# Shaping a minibinder against a WYL domain-containing protein

The target is a WYL domain-containing protein from Paenibacillus, and the sequence used here may be just one domain of it.

Target sequence: MQIQIGQRIEIVYQDRSGKITQRIIDVNGIRNGRIRATCLRNGAPRVFLYNNILAWQPVNKGGAIA

The site is mostly a surface of β-strands, which a helical minibinder of 93 residues covers with its first and fourth helices.

Starting binder: SKEAKELFKKIVIGIRNLLRNPSDEKYKKIIKDLEELFKLLEKLVKDNKKLDKELKRYKKEFDEHKDKGYGKSMLPFARILSFIYDLIKEILQ

Computed backbone of the complex, before any changes:
């Protein structure tokens, strides 16, 4: 089960400071352990480190995984 | 308080390991560690009525989800960790 480009997912993420946040993102690109995404809350682009994602699931598919 | 910080770090590492290579043993370990962390935090916030009330609310959420297994979702536990991170920062700083 893997995150794929074009997915909308909910993630829980730990940033460099150790802070843990939850957000919904649209995955735009995946390269070298980095995920380029758009945060749905504010429309802002962000880069997430794959290894710092603590949990994720698809939005609107209830466990359907690409 | 140092015990709470160390246990929190262990739980985060455990969740990363569970996500990468799932097993019932890893899940049960995480649940046990979270239970211990709640006990430590309850002692630390005992005299702060606002934080005590919030901690009890998250404890109730944890109890509702802990028996469902990792196959359903780890998102509720990860949300609890977000709260716990903020709580530890507040009470240790």
């Amino acid at each position: 089960m893997q995150i794929q480009i074009g997915q909308r997912i909910e993630i829980v993420y730990q940033d460099r400071s150790g802070k843990i946040t939850q957000r919904i993102i649209d995955v735009n690109g995946i390269r070298n352990g980095r995920i380029r995404a758009t945060c749905l809350r504010n429309g802002a682009p962000r880069v997430f480190l794959y290894n710092n994602i603590l949990a994720w699931q698809p939005v609107n598919k209830g466990g359907a995984i690409a | 308080s140092k015990e709470a910080k160390e246990l929190f770090k262990k739980i985060v590492i455990g969740i990363r390991n569970l996500l990468r290579n799932p097993s019932d043993e890893k899940y049960k370990k995480i649940i046990k560690d979270l239970e211990e962390l709640f006990k430590l935090l309850e002692k630390l916030v005992k005299d702060n009525k606002k934080l005590d009330k919030e901690l009890k609310r998250y404890k109730k959420e944890f109890d509702e989800h802990k028996d469902k297994g990792y196959g359903k979702s780890m998102l509720p536990f990860a949300r609890i960790l977000s709260f716990i991170y903020d709580l530890i920062k507040e009470i240790l700083q």

From helix 1, binder Val12 and Ile15 rest against target Leu54, Phe8 meets target Ile20, and Arg16 supplies hydrogen bonds. From helix 4, binder Leu75, Ala78, Arg79, Ser82 and Tyr85 lie across the strands. Both chains have a Val12, so watch which is meant.

Every structure here is computed, and every effect on binding is judged from those models rather than measured. Each mutant is made from the template, the best design so far, and its mutations are kept only if it improves on that template.

## The two helices on the strands

Does L75A with L81A and D86L give this binder better affinity than the template has?

Result: No, poorer predicted affinity. Binder Leu75 normally nestles among target Glu10, Ala55, Trp56 and Gln57, whereas binder Leu81 and Asp86 only graze the target. Alanine probably leaves the Leu75 site underfilled, but the mutant cannot be placed reliably on the target, so its contacts are unknown.

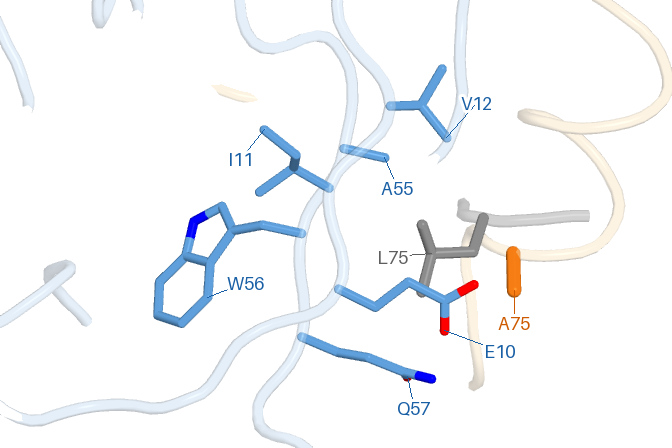
L75A, overlaid on the template's pose near target Glu10, Ala55, Trp56 and Gln57, with the old side chain gray, the new one orange and target residues blue. The close-ups each come from a single predicted structure, whose polar contacts are dashed; the text goes by what most predictions agree on, which may be fewer bonds.

Should we consider V12I with R16D a downgrade from the template?

Result: Yes, a predicted downgrade. Binder Arg16 hydrogen-bonds to target Gln14, Asn52 and the backbone of Asn51, and joins binder Val12 against target Leu54. The mutant has no dependable placement. Short, negative aspartate is unlikely to replace a long hydrogen-bond donor, though the bulkier isoleucine may also matter.

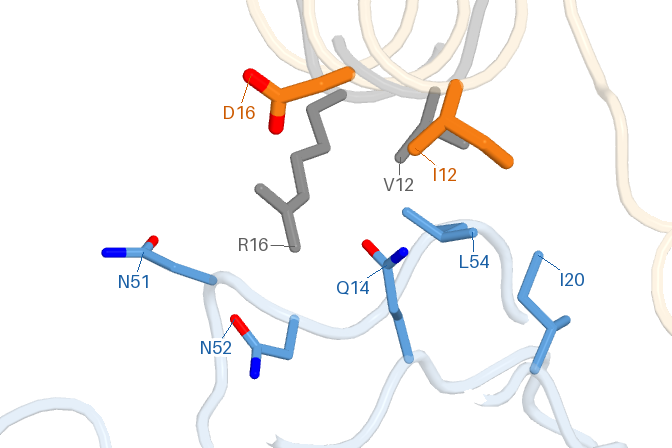
V12I and R16D beside target Gln14, Asn51, Asn52 and Leu54.

Should I15R with R79Q be avoided?

Result: Yes, predicted binding drops, and no clear binding mode emerges. I15R puts a charge where binder Ile15 meets hydrophobic target Leu54, while R79Q gives up a salt bridge to target Glu10. Either could be responsible.

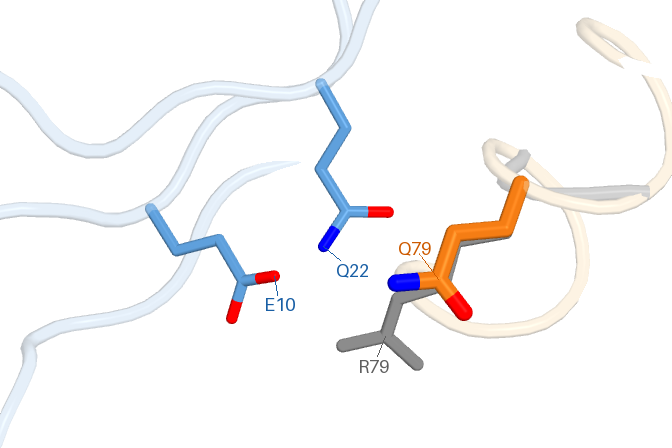
R79Q, overlaid on the template's pose, with target Glu10 and Gln22.

With L81P and S82D, is binding tightened or loosened?

Result: Loosened, by the look of the prediction, which leaves the docking uncertain. In the template, binder Ser82 sits against target Ile20 and hydrogen-bonds to its backbone. A charge may be unwelcome there, and proline, lacking a backbone NH, probably disturbs helix 4.

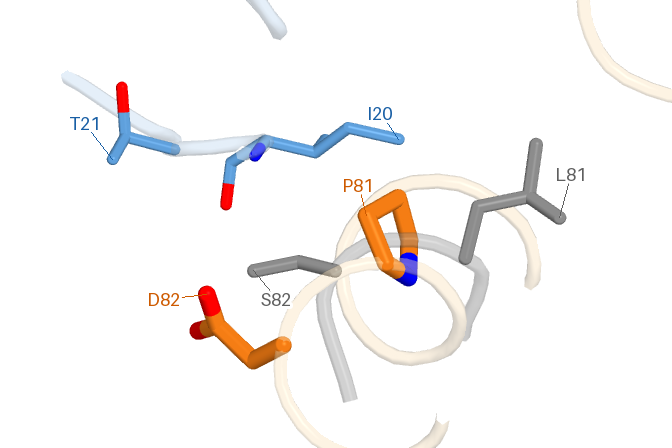
L81P and S82D, overlaid on the template's pose, with target Ile20 and Thr21.

Does L75V with Y85E improve on the template's affinity?

Result: No, computed affinity is poorer, with no trustworthy arrangement of the complex. Valine has less reach than binder Leu75 and suits helices less well. Glutamate removes the ring that binder Tyr85 lays on target Gly18 and Lys19, and any attraction to that lysine apparently fails to rescue the pair.

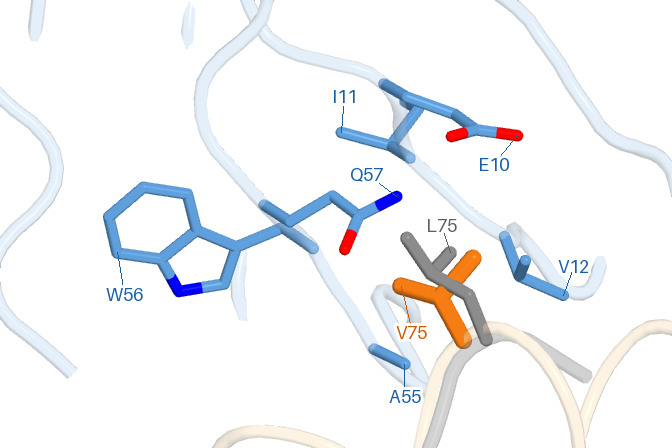
L75V among target Glu10, Ala55, Trp56 and Gln57.

Is R16N with M74L a step down from the template?

Result: Yes, a step down in the prediction, and the mutant's contacts are unresolved. Binder Met74 only brushes target Ala55, so suspicion falls on position 16. Asparagine can donate hydrogen bonds, but is probably too short to reach arginine's partners.

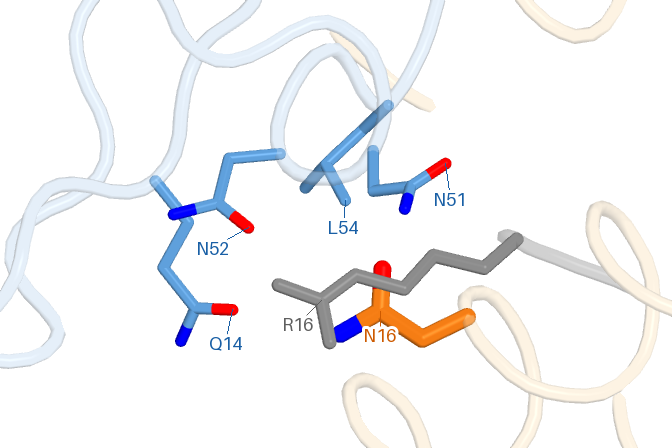
R16N beside target Gln14, Asn51, Asn52 and Leu54.

## Around the middle of helix 4

Should we steer clear of V12N with A78V and Y85E?

Result: Yes, modelled binding drops, and the binder finds no settled position. Binder Ala78 fits against target Val12, where a branched side chain may crowd it. The mutant also puts a polar group by target Leu54 and loses the binder's Tyr85 ring, so we cannot single out a cause.

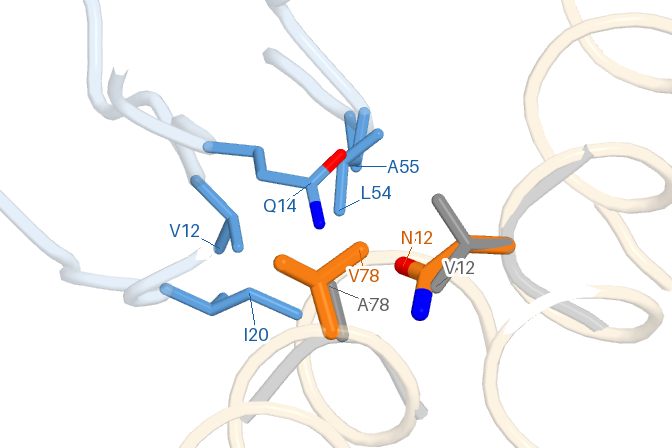
A78V and V12N, overlaid on the template's pose, with target Val12, Ile20 and Leu54.

Do R16L, A78D and Y85L together tighten or loosen binding?

Result: They loosen it, according to the prediction, which yields no reliable interface. Leucine cannot make the side-chain hydrogen bonds of binder Arg16, and aspartate would press a charge against target Val12. Either cost could mask whatever Y85L does.

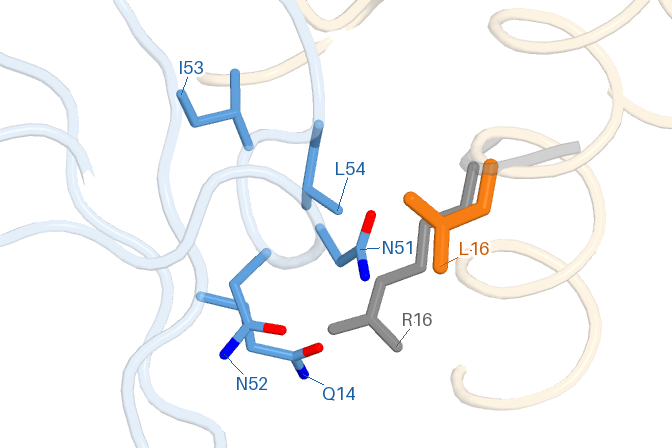
R16L, overlaid on the template's pose, with target Gln14, Asn51, Asn52 and Leu54.

Does L81R with S82M give better affinity than the template has?

Result: No, poorer affinity is expected. Binder Leu81 lightly touches target Ile20, and binder Ser82 lies close against it. The new contacts are uncertain, but two long side chains, one charged, may hold the helix away from the strand.

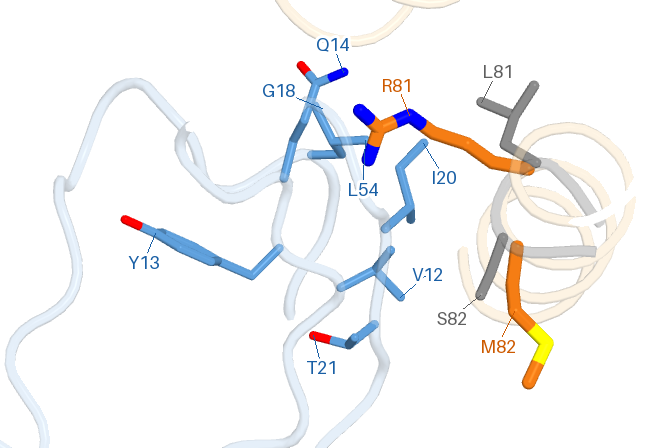
L81R and S82M, overlaid on the template's pose, with target Val12, Gln14, Ile20 and Thr21.

Would you count A78F with R79Q and D86E as a downgrade?

Result: Yes, a computed downgrade, without a convincing docked structure. Phenylalanine may be too large for the space binder Ala78 occupies over target Val12, and the salt bridge to target Glu10 is again given up. D86E, at the rim, seems the mildest change.

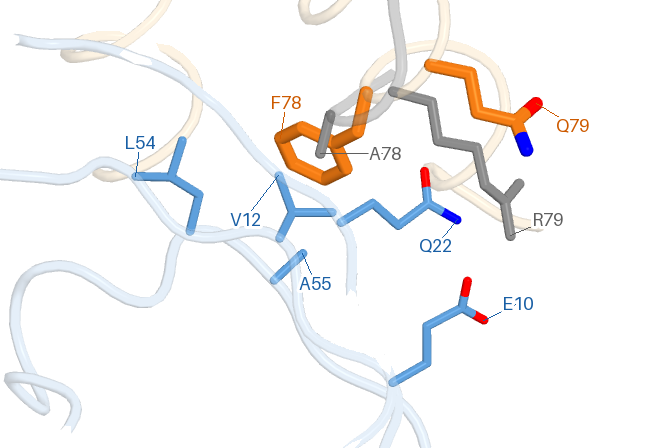
A78F and R79Q with target Glu10, Val12, Gln22 and Leu54.

## The contact face and its surroundings

Should D63E with S73A be avoided?

Result: Not necessarily; it is predicted to be neutral. Neither binder position holds a steady contact with the target before or after. Binder Val12 loses its contact with target Leu54 at no evident cost, but without a gain the template stays.

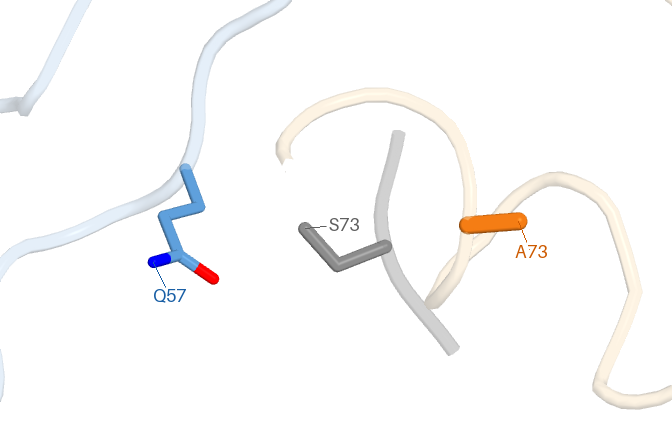
S73A near target Gln57.

With F8V, A78Q and L81I, is binding tighter or looser?

Result: Looser, judging by the model, and the binder's position is in doubt. Valine probably covers less of target Ile20 than binder Phe8 does, and glutamine needs more room than binder Ala78. Every larger residue at 78 has now accompanied a loss, though never as a lone mutation.

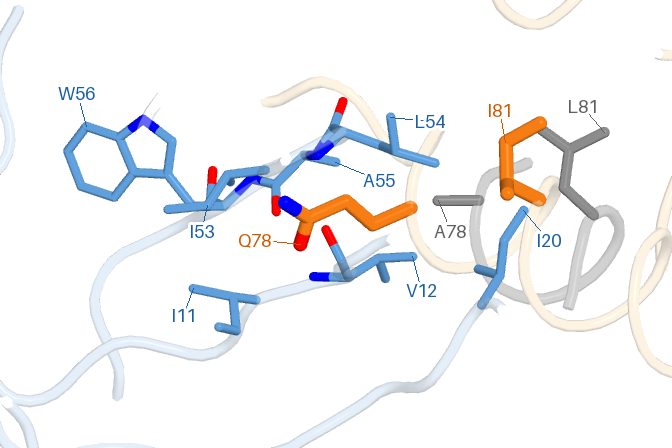
A78Q and L81I, overlaid on the template's pose, with target Val12, Ile20, Leu54 and Ala55.

Does R16Y with L75Y raise affinity above the template's?

Result: No, predicted affinity falls, and no firm contacts can be read. A rigid tyrosine probably cannot reproduce the hydrogen bonds of binder Arg16, and may fit poorly where binder Leu75 meets target Ala55 and Trp56.

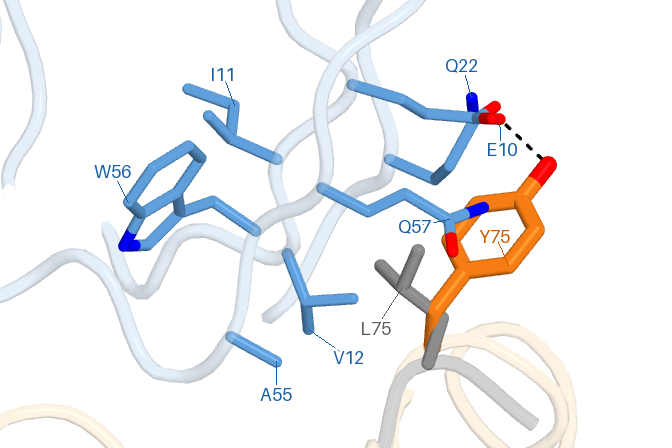
L75Y among target Glu10, Val12, Ala55, Trp56 and Gln57.

Is R16M with M74I and R79Q a downgrade from the template?

Result: Yes, a modelled downgrade, with the complex poorly defined. Methionine keeps much of the length of binder Arg16 but none of its side-chain donors, which suggests that reach alone is insufficient. The other mutations cloud that inference, especially R79Q opposite target Glu10.

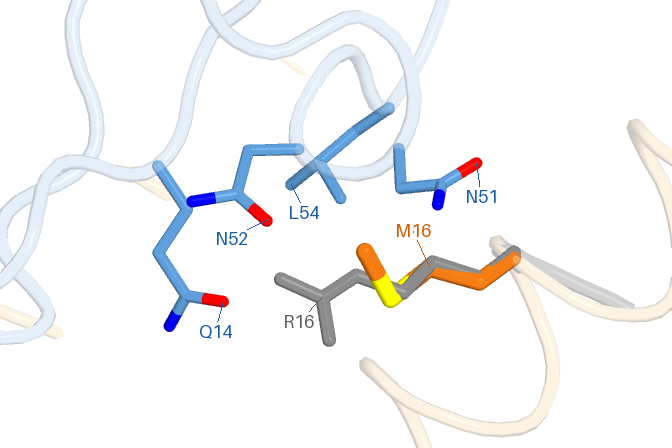
R16M, overlaid on the template's pose, with target Gln14, Asn51, Asn52 and Leu54.

## Opposite the target's Leu54 and Ile20

Should L19M with I88M be avoided?

Result: No, it boosts predicted binding, and both mutations enter the template. Binder Leu19 skims target Ile53 and Leu54, Met19 skims only Leu54, and binder position 88 has no lasting target contact in either form. The contacts do not explain this gain.

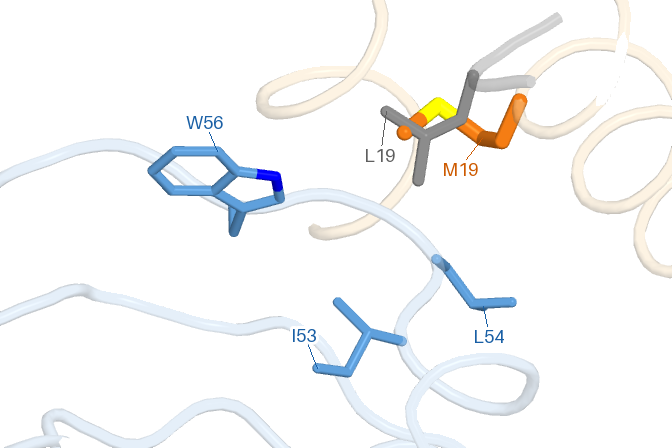
L19M near target Ile53, Leu54 and Trp56.

With I15F and G71P, is binding tightened or loosened?

Result: Tightened greatly, by the look of the prediction, and both mutations are kept. Binder Phe15 rests on target Leu54 as isoleucine did, while binder position 71 still makes no steady target contact. The new packing comes from binder Met19, which now lies against target Tyr50, Ile53 and Trp56. The larger ring may adjust how helix 1 sits, and proline may stiffen its loop, but we cannot separate their effects.

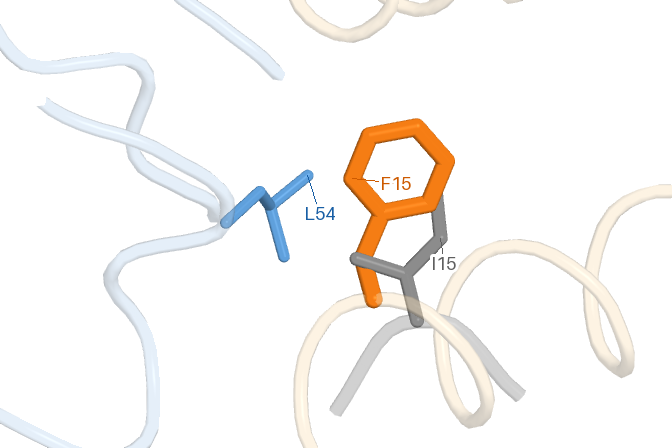
I15F against target Leu54.

Does R20K with R79L and S82A give better affinity than the template has?

Result: Yes, better predicted affinity, and all three are carried forward. Binder Leu79 trades the salt bridge to target Glu10 for packing against target Val12 and Gln22. Binder Ala82 loses serine's hydrogen bond but stays against target Ile20, and binder Lys20, like the arginine before it, only grazes target Asn51.

Elsewhere, binder Ser73 gains a hydrogen bond to the backbone of target Trp56, binder Leu75 adds target Ile11 and Val12 to its neighbours, and binder Val12 leaves target Leu54. A closer hydrophobic fit plausibly outweighs the lost polar bonds. Glutamine at 79 may have offered no such compensation, though neither replacement is tested alone.

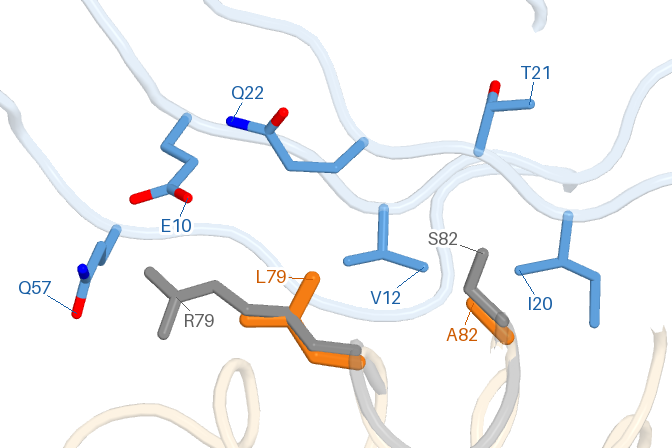
R79L and S82A with target Glu10, Val12, Ile20 and Gln22.

## The whole interface

This last template is the best design overall. It carries I15F, L19M, R20K, G71P, R79L, S82A and I88M, and is predicted to bind far better than the start, through a confidently modelled interface.

Final binder: SKEAKELFKKIVIGFRNLMKNPSDEKYKKIIKDLEELFKLLEKLVKDNKKLDKELKRYKKEFDEHKDKGYPKSMLPFALILAFIYDLMKEILQ

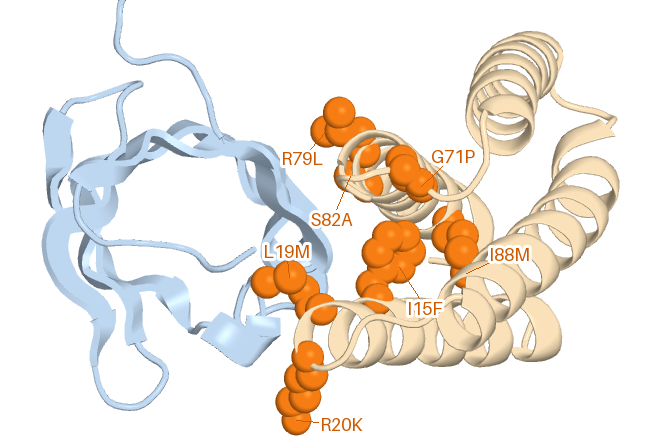
The final complex, with the target pale blue, the binder pale orange and side chains that differ from the start as orange spheres.

So what does this target want from a binder? On helix 1, the predictions favor hydrophobic side chains: Phe8 on target Ile20, Phe15 on target Leu54, and flexible Met19 against target Tyr50, Ile53 and Trp56. Among them, they favor keeping binder Arg16 as a long hydrogen-bond donor to target Gln14, Asn51 and Asn52.

On helix 4, they favor leucines at 75 and 79 around target Val12, small residues at 78 and 82 where the helix lies close, Leu81 on target Ile20, and the Tyr85 ring over target Gly18 and Lys19. In the preceding binder loop, Ser73 adds a hydrogen bond to the target backbone, and Pro71 may lend rigidity.

Because every mutant combines mutations, the warnings are inferences. The predictions argue against replacing binder Arg16, shrinking Leu75 or making it aromatic, enlarging 78 or 82, putting proline inside helix 4, and setting charges against the target's hydrophobic Val12, Ile20 and Leu54. A salt bridge to target Glu10 appears dispensable when good packing takes its place.